The starting design is a 79-residue helical minibinder, modelled against a nuclear transport factor 2 family protein from Actinoplanes. It lays helix 1 across the target, with helix 3 alongside. All structures and binding outcomes here are computed, and none has been checked by experiment.

Target sequence: MDDHAALIELLGRYADVADLKQFTDLPGRVLTDPVTLDFSSVVEVPPMTLPLPEYVEILRGSFAPFTATHHAITGHVVEIDGDHATVHAHVRAEHWTPSGDRWLVVGFYDNEAVRTPRGWRLSRVKLTVAHQENPHLAPQAG

Starting design: QSNKEEYQMYKFRLKGIAGEARQILEEDPDNDELRDALKKIEEFVRENKEALENGNSDEIFEEFEKKFDELFSALREAQ

The predicted pose of the binder on its target:
Amino acid sequence: MDDHAALIELLGRYADVADLKQFTDLPGRVLTDPVTLDFSSVVEVPPMTLPLPEYVEILRGSFAPFTATHHAITGHVVEIDGDHATVHAHVRAEHWTPSGDRWLVVGFYDNEAVRTPRGWRLSRVKLTVAHQENPHLAPQAG
Amino acid sequence: QSNKEEYQMYKFRLKGIAGEARQILEEDPDNDELRDALKKIEEFVRENKEALENGNSDEIFEEFEKKFDELFSALREAQ
Repeated sequence: MDDHAALIELLGRYADVADLKQFTDLPGRVLTDPVTLDFSSVVEVPPMTLPLPEYVEILRGSFAPFTATHHAITGHVVEIDGDHATVHAHVRAEHWTPSGDRWLVVGFYDNEAVRTPRGWRLSRVKLTVAHQENPHLAPQAG
Repeated sequence: QSNKEEYQMYKFRLKGIAGEARQILEEDPDNDELRDALKKIEEFVRENKEALENGNSDEIFEEFEKKFDELFSALREAQ
């Protein structure tokens, strides 16, 4: 698989981890250890670098309240500079509670990746929120 | 001020970790170690909210970090 195709697939694998609850796939297949997270657009927190085992549990806990989630990722723009790359994409993320209420996030990923001996891995995940519906349902709300 | 910024990052991390802990406890309600660790940090945060949010006590923040580490350790052992 060429580098461009691998980078597109990598972001799809990140979405699958959440939607199919495959959180053990993050280490060694999707993310670097440590990983840098920039969710400053959705919560008032600076960018932070975390050990990957901790981020795995944060994601597992964040998705636990929902009976289903689905991340549609499209419109990839990939730029490769040697062993580093950026991957821009549009995201529409839907999260349903047991009562059937839905938290919607519409926005953009502007992620960074590095080439490792085992292939490309995301080293920085940045989400920019364009719009939300029912943001009070977010795990980070309140 | 560095405690204030670090607490904001830990607060984000705690919400995720506490969510996972509550899910585990729903399926394993007899996990007293995890339950006690979660209760201890949530009560500590409630009792010291102003000091933590303002970052004005190194001792309060250091105690928070210790409780966070205990919760994360208990979570990892429950898996």

On binder helix 1, E5, M9 and F12 cover a largely nonpolar stretch of the target, including V43, V45, P46 and M48, while F12 and K15 form backbone hydrogen bonds with its Q140 loop. Binder R13, I17, E20 and Q23 follow the target helix carrying E54, E57, I58, R60 and A64. Binder F72, L75 and Q79 meet that helix from the side. This design is the initial baseline, and each variant is made from and compared with the best design so far.

The G16→V variant probably binds the target much worse. G16, on binder helix 1, only grazes target E57, I58, G61, S62 and Q140. Valine rests against I58, but binder F12 loses target F39, V43 and its backbone hydrogen bond to Q140. The branched side chain may wedge apart surfaces that glycine lets approach closely.

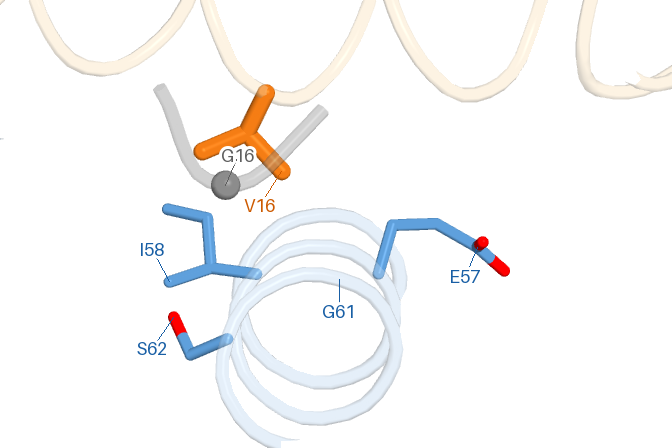
G16→V near target E57, I58, G61 and S62, with the old side chain gray, the new one orange and target residues blue. The close-ups each come from a single predicted structure, whose polar contacts are dashed; the text counts only contacts that most of the models share.

For binding to the target, R13→G + E20→K is predicted to be strongly detrimental. In the baseline, R13 lies along target M48, L50 and I58 and forms a salt bridge with E54, while E20 pairs with target R60. The variant cannot be placed reliably. Removing the arginine and putting a positive charge beside R60 could each be responsible.

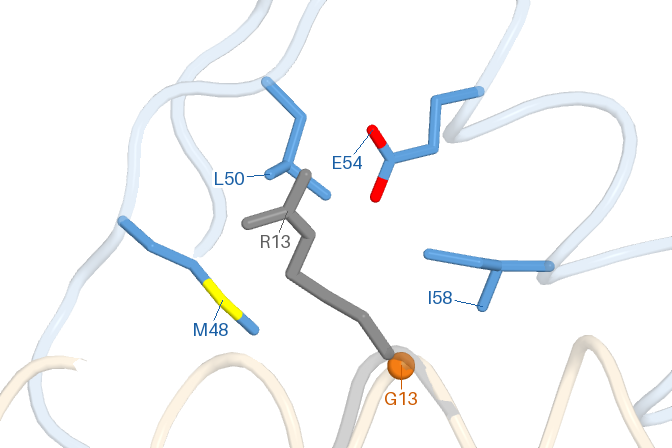
R13→G overlaid on the baseline pose, with target M48, L50, E54 and I58.

The short version for F72→L: likely no change in binding. The ring on binder helix 3 touches target E54 and E57, whereas leucine only brushes E57. Binder R76 gains a salt bridge to E57 as Q79 loses its hydrogen bond there, so the changes may offset each other. The baseline keeps F72.

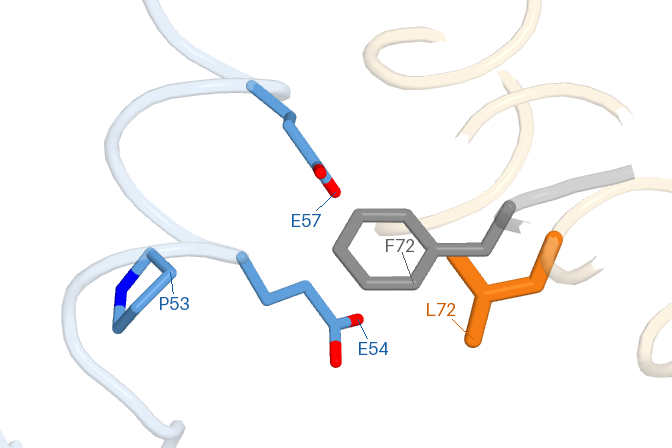
F72→L beside target P53, E54 and E57.

After F12→S + F72→L, the binder is expected to show a large loss in affinity. F12 normally nestles among target F39, V43, V45, M48 and Q140, and the variant has no dependable pose. Since F72→L alone is tolerated, suspicion falls on serine, which is too small and polar to cover that greasy patch.

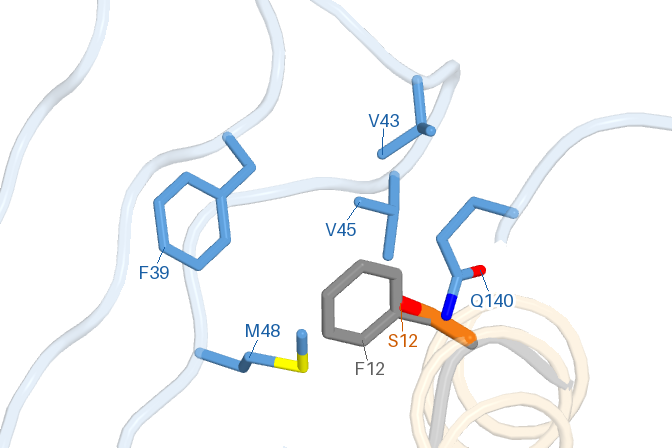
F12→S overlaid on the baseline pose, with target F39, V43, V45, M48 and Q140.

R13→Q in the binder is expected to lower affinity sharply. No trustworthy pose emerges, and this time the substitution at 13 stands alone. Glutamine is shorter and neutral, so it presumably cannot both lie along target L50 and I58 and supply a charged partner for E54.

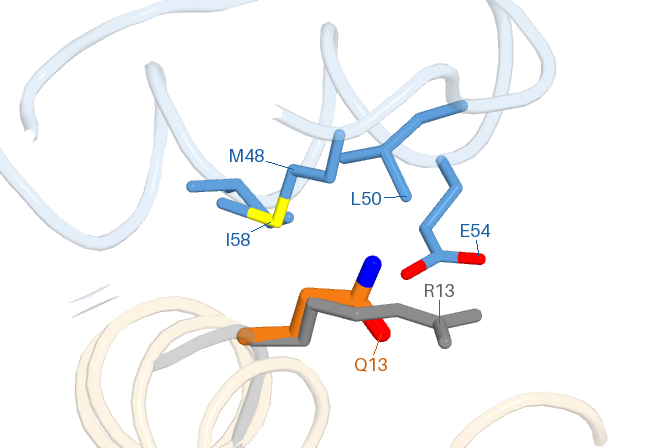
R13→Q overlaid on the baseline pose, with target M48, L50, E54 and I58.

F12→E + K15→N is predicted to be strongly affinity-reducing. The binder's position on the target becomes uncertain. Glutamate would put a charge in the nonpolar site that F12 fills, and asparagine may be too short to reach the target Q140 backbone as K15 does. Their effects cannot be separated.

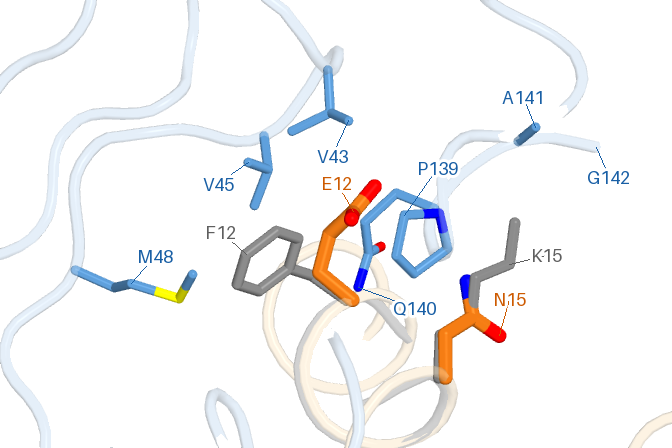
F12→E + K15→N overlaid on the baseline pose, with target V43, V45, M48 and P139 through G142.

The I17→K + Q79→R variant probably binds far worse. Baseline I17 sits against target E57 and I58, and Q79, at the binder's tail, hydrogen bonds to E57. Adding positive charges near that glutamate looks attractive, yet no convincing complex forms in the model. Losing the compact nonpolar side chain at 17 is one possible cause.

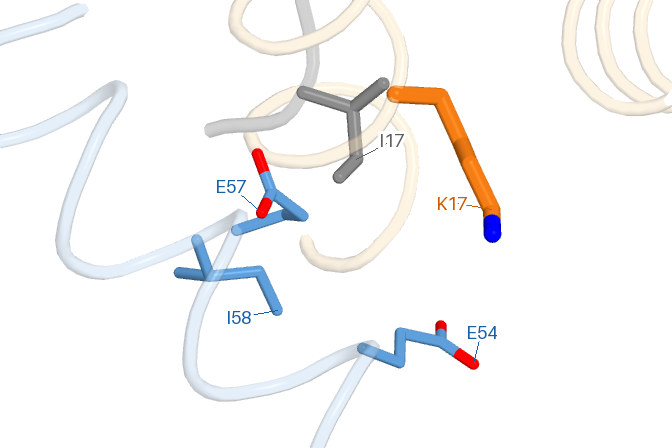
I17→K beside target E54, E57 and I58.

For binding to the target, Q23→N is predicted to be beneficial. Both amides touch target A64 from binder helix 1, so the local contact does not explain the gain. Elsewhere, binder F68 reaches target E54 and F72 reaches P53, while R13 loses M48. The shorter side chain may let the binder settle with helix 3 closer in. This variant becomes the baseline.

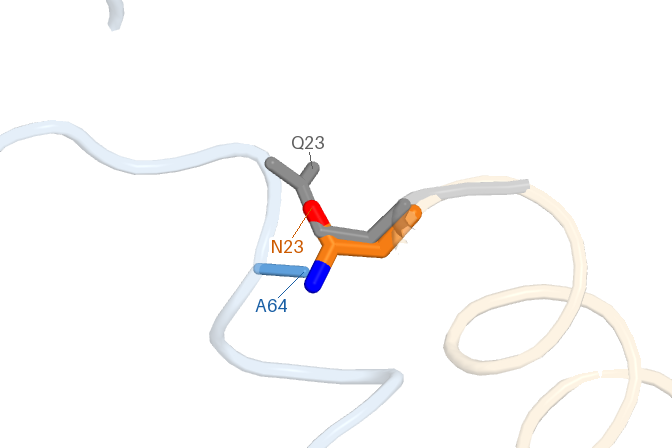
Q23→N beside target A64.

The short version for R13→F + I17→M: likely much worse binding. R13 now rests on target L50 and I58 and still pairs with E54, with I17 next to it on E57 and I58. Both replacements are hydrophobic, but the variant finds no reliable placement. Nonpolar bulk does not appear to make up for the original shapes and charge.

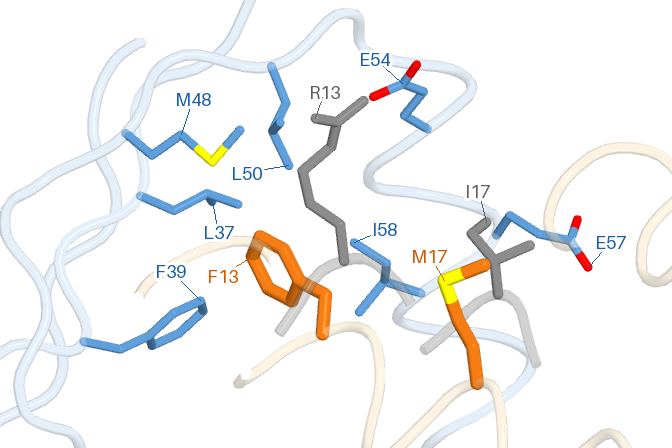
R13→F + I17→M with target L37, F39, M48, L50, E54, E57 and I58.

After R13→S + R76→K, the binder should show a steep drop in predicted affinity. Its pose is again unresolved. R76, on binder helix 3, only skims target P53 and E57, and lysine keeps its charge. Serine gives up both the reach and the charge of R13, making it the likelier cause, though it is not tested alone.

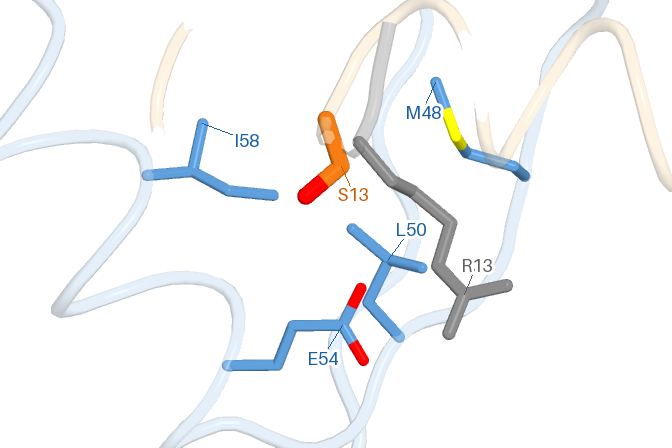
R13→S overlaid on the baseline pose, with target M48, L50, E54 and I58.

E20→V in the binder is expected to lower affinity greatly. Valine still touches target R60 and removes the like-charge pairing with E57, but it cannot form the salt bridge. Binder F12 loses target V45 and I17 loses I58, although R13 regains M48. These shifts suggest that valine, branched near the backbone and a poor helix former, unsettles how helix 1 sits.

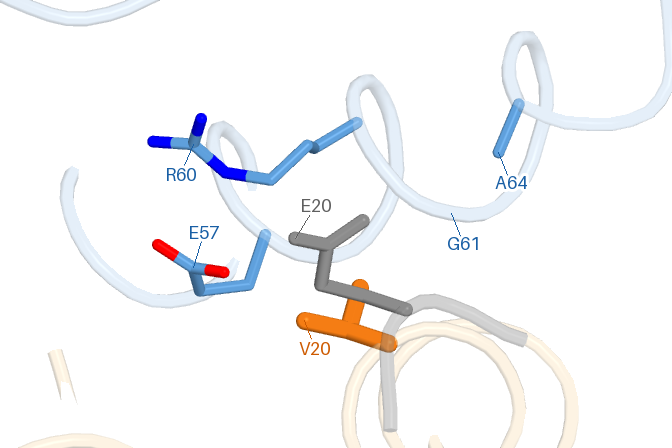
E20→V with target E57, R60, G61 and A64.

R13→F is predicted to be severely affinity-reducing. As when it is paired with I17→M, no dependable pose results, so the phenylalanine is sufficient for that loss. A ring might suit target L50 and I58, but it is rigid and offers E54 no countercharge.

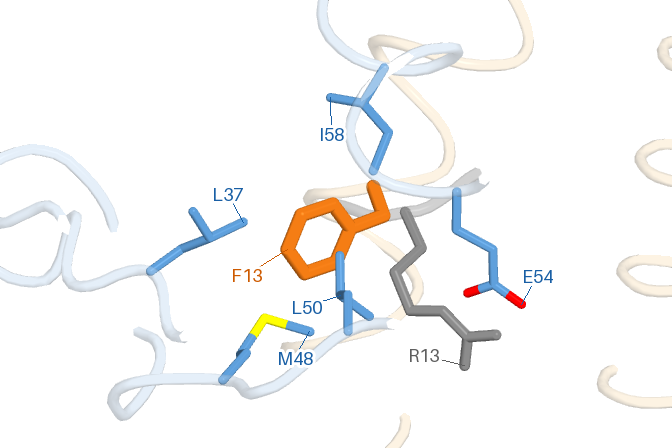
R13→F with target L37, M48, L50, E54 and I58.

The E20→Y variant probably binds about as well as the baseline. Tyrosine gives up the salt bridge to target R60 but lies across E57, R60 and G61, and it removes the repulsion from E57. The bridge therefore seems dispensable, which makes its loss an incomplete explanation for valine's result. The baseline retains E20.

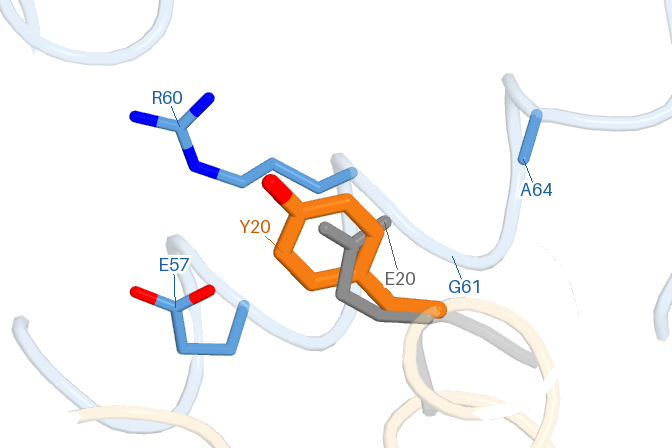
E20→Y with target E57, R60, G61 and A64.

For binding to the target, M9→I + I17→N is predicted to be highly detrimental. I9 keeps methionine's contacts with target V45, P46 and M48. N17 trades the packing against E57 and I58 for a hydrogen bond to E54. Binder Q79 gains contact with E57, but E20 loses its salt bridge, and F68 and F72 lose target E54 and P53, respectively. The polar residue at 17 is the more obvious suspect, though neither substitution is isolated.

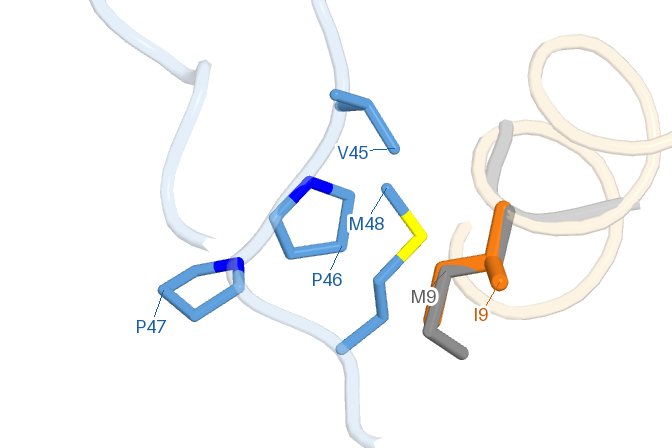
M9→I with target V45, P46, P47 and M48.

The short version for R13→V: likely far weaker binding. The model cannot settle on a placement. Valine is nonpolar like target L50 and I58, but is probably too short to cover them as arginine does, and it leaves E54 without this salt-bridge partner.

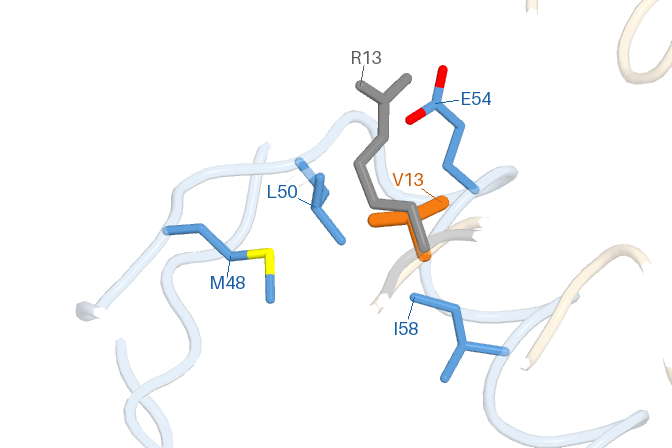
R13→V overlaid on the baseline pose, with target M48, L50, E54 and I58.

After R13→K, the binder is predicted to lose much of its affinity. Lysine preserves the pose, the contacts with target L50 and I58, and the salt bridge to E54. Yet binder E5 loses target P46, F12 loses V45, and E20 loses its bridge to R60. Charge and a long chain thus seem insufficient. Arginine's extra reach and flat guanidinium group may set the position of the whole helix.

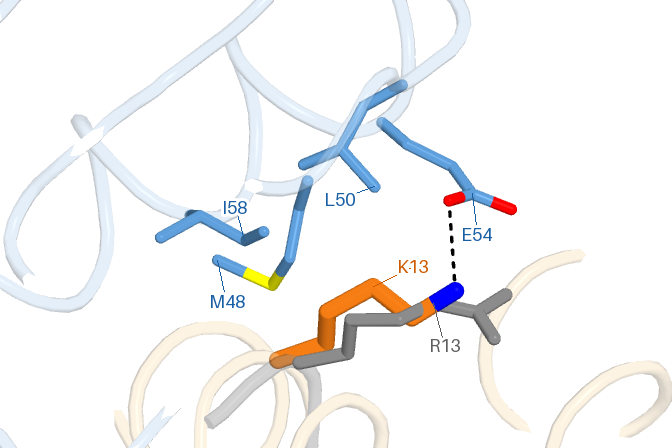
R13→K with target M48, L50, E54 and I58.

F12→Y + E20→A in the binder is expected to raise affinity. Y12 keeps the contacts F12 has in this baseline, with target V43, V45, M48, I58 and Q140, including the backbone hydrogen bond. A20 only grazes E57 and G61, shedding both the R60 salt bridge and the repulsion from E57, and binder Q79 gains a hydrogen bond to R60. Alanine favors helices and may leave R60 free for that new partner, but the gain belongs to the pair. Both substitutions join Q23→N in the baseline.

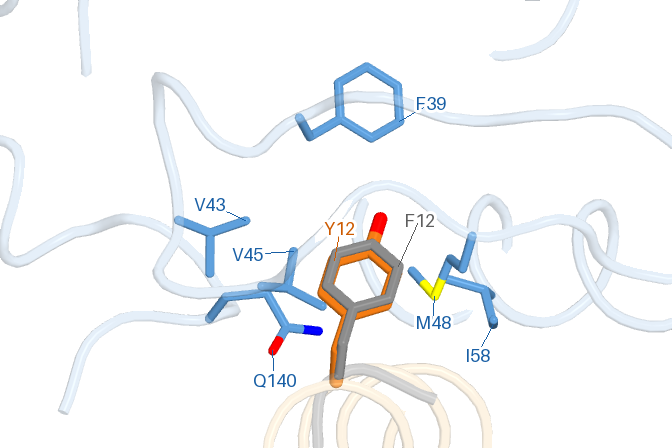
F12→Y with target F39, V43, V45, M48, I58 and Q140.

E53→D + F72→L is predicted to be affinity-reducing. Binder position 53, on helix 2, has no steady target contact with either acid. F72 now spans target P53, E54 and E57, whereas leucine only brushes E54. Binder Q8 loses target E44, Y12 loses V45 and F68 loses E54, while R13 regains M48. The ring may matter more here than in the starting design, where F72→L is neutral, or aspartate may weaken helix 2. Neither substitution is kept.

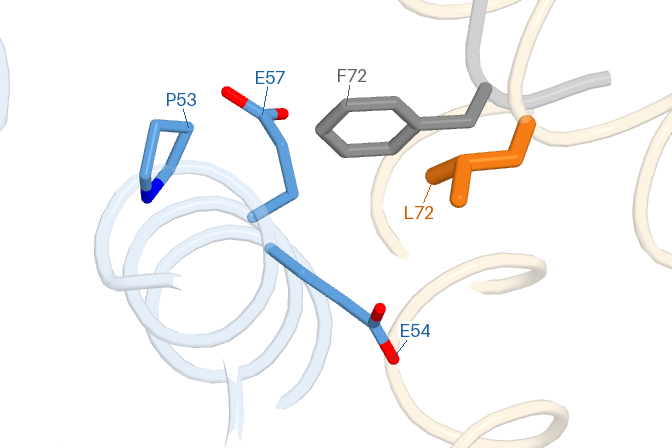
F72→L beside target P53, E54 and E57.

The best design overall carries F12→Y + E20→A + Q23→N. It has a confidently modelled interface and is predicted to bind far better than the starting design.

Final design: QSNKEEYQMYKYRLKGIAGAARNILEEDPDNDELRDALKKIEEFVRENKEALENGNSDEIFEEFEKKFDELFSALREAQ

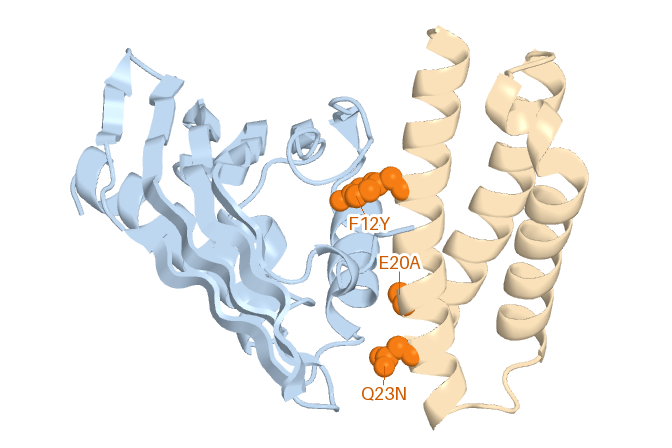
The whole final complex, with the target pale blue, the binder pale orange and side chains that differ from the start as orange spheres.

Against this target, the predictions favor a binder whose helix 1 joins the nonpolar patch around target V45 and M48 to the helix bearing E54, E57 and I58. The clearest requirement is arginine at binder position 13, lying on L50 and I58 and pairing with E54. Every replacement tried, even lysine, is predicted to bind much worse. Position 12 favors an aromatic ring, and position 16 favors glycine over valine. On the weaker evidence of paired substitutions, keep isoleucine at 17, methionine at 9 and a lysine at 15 that reaches the backbone of target Q140 and A141.

The edges allow more freedom. Position 20 accepts glutamate, tyrosine or, alongside Y12, alanine, and position 23 favors asparagine over glutamine. Binder F68, F72 and L75 support the interface along target P53, E54 and E57, with Q79 hydrogen bonding to E57 and R60, and the ring at 72 is the safer choice. The predictions argue against valine at 16 or 20, small polar or charged residues at 12, and trading the nonpolar contact at 17 for a charge or hydrogen bond.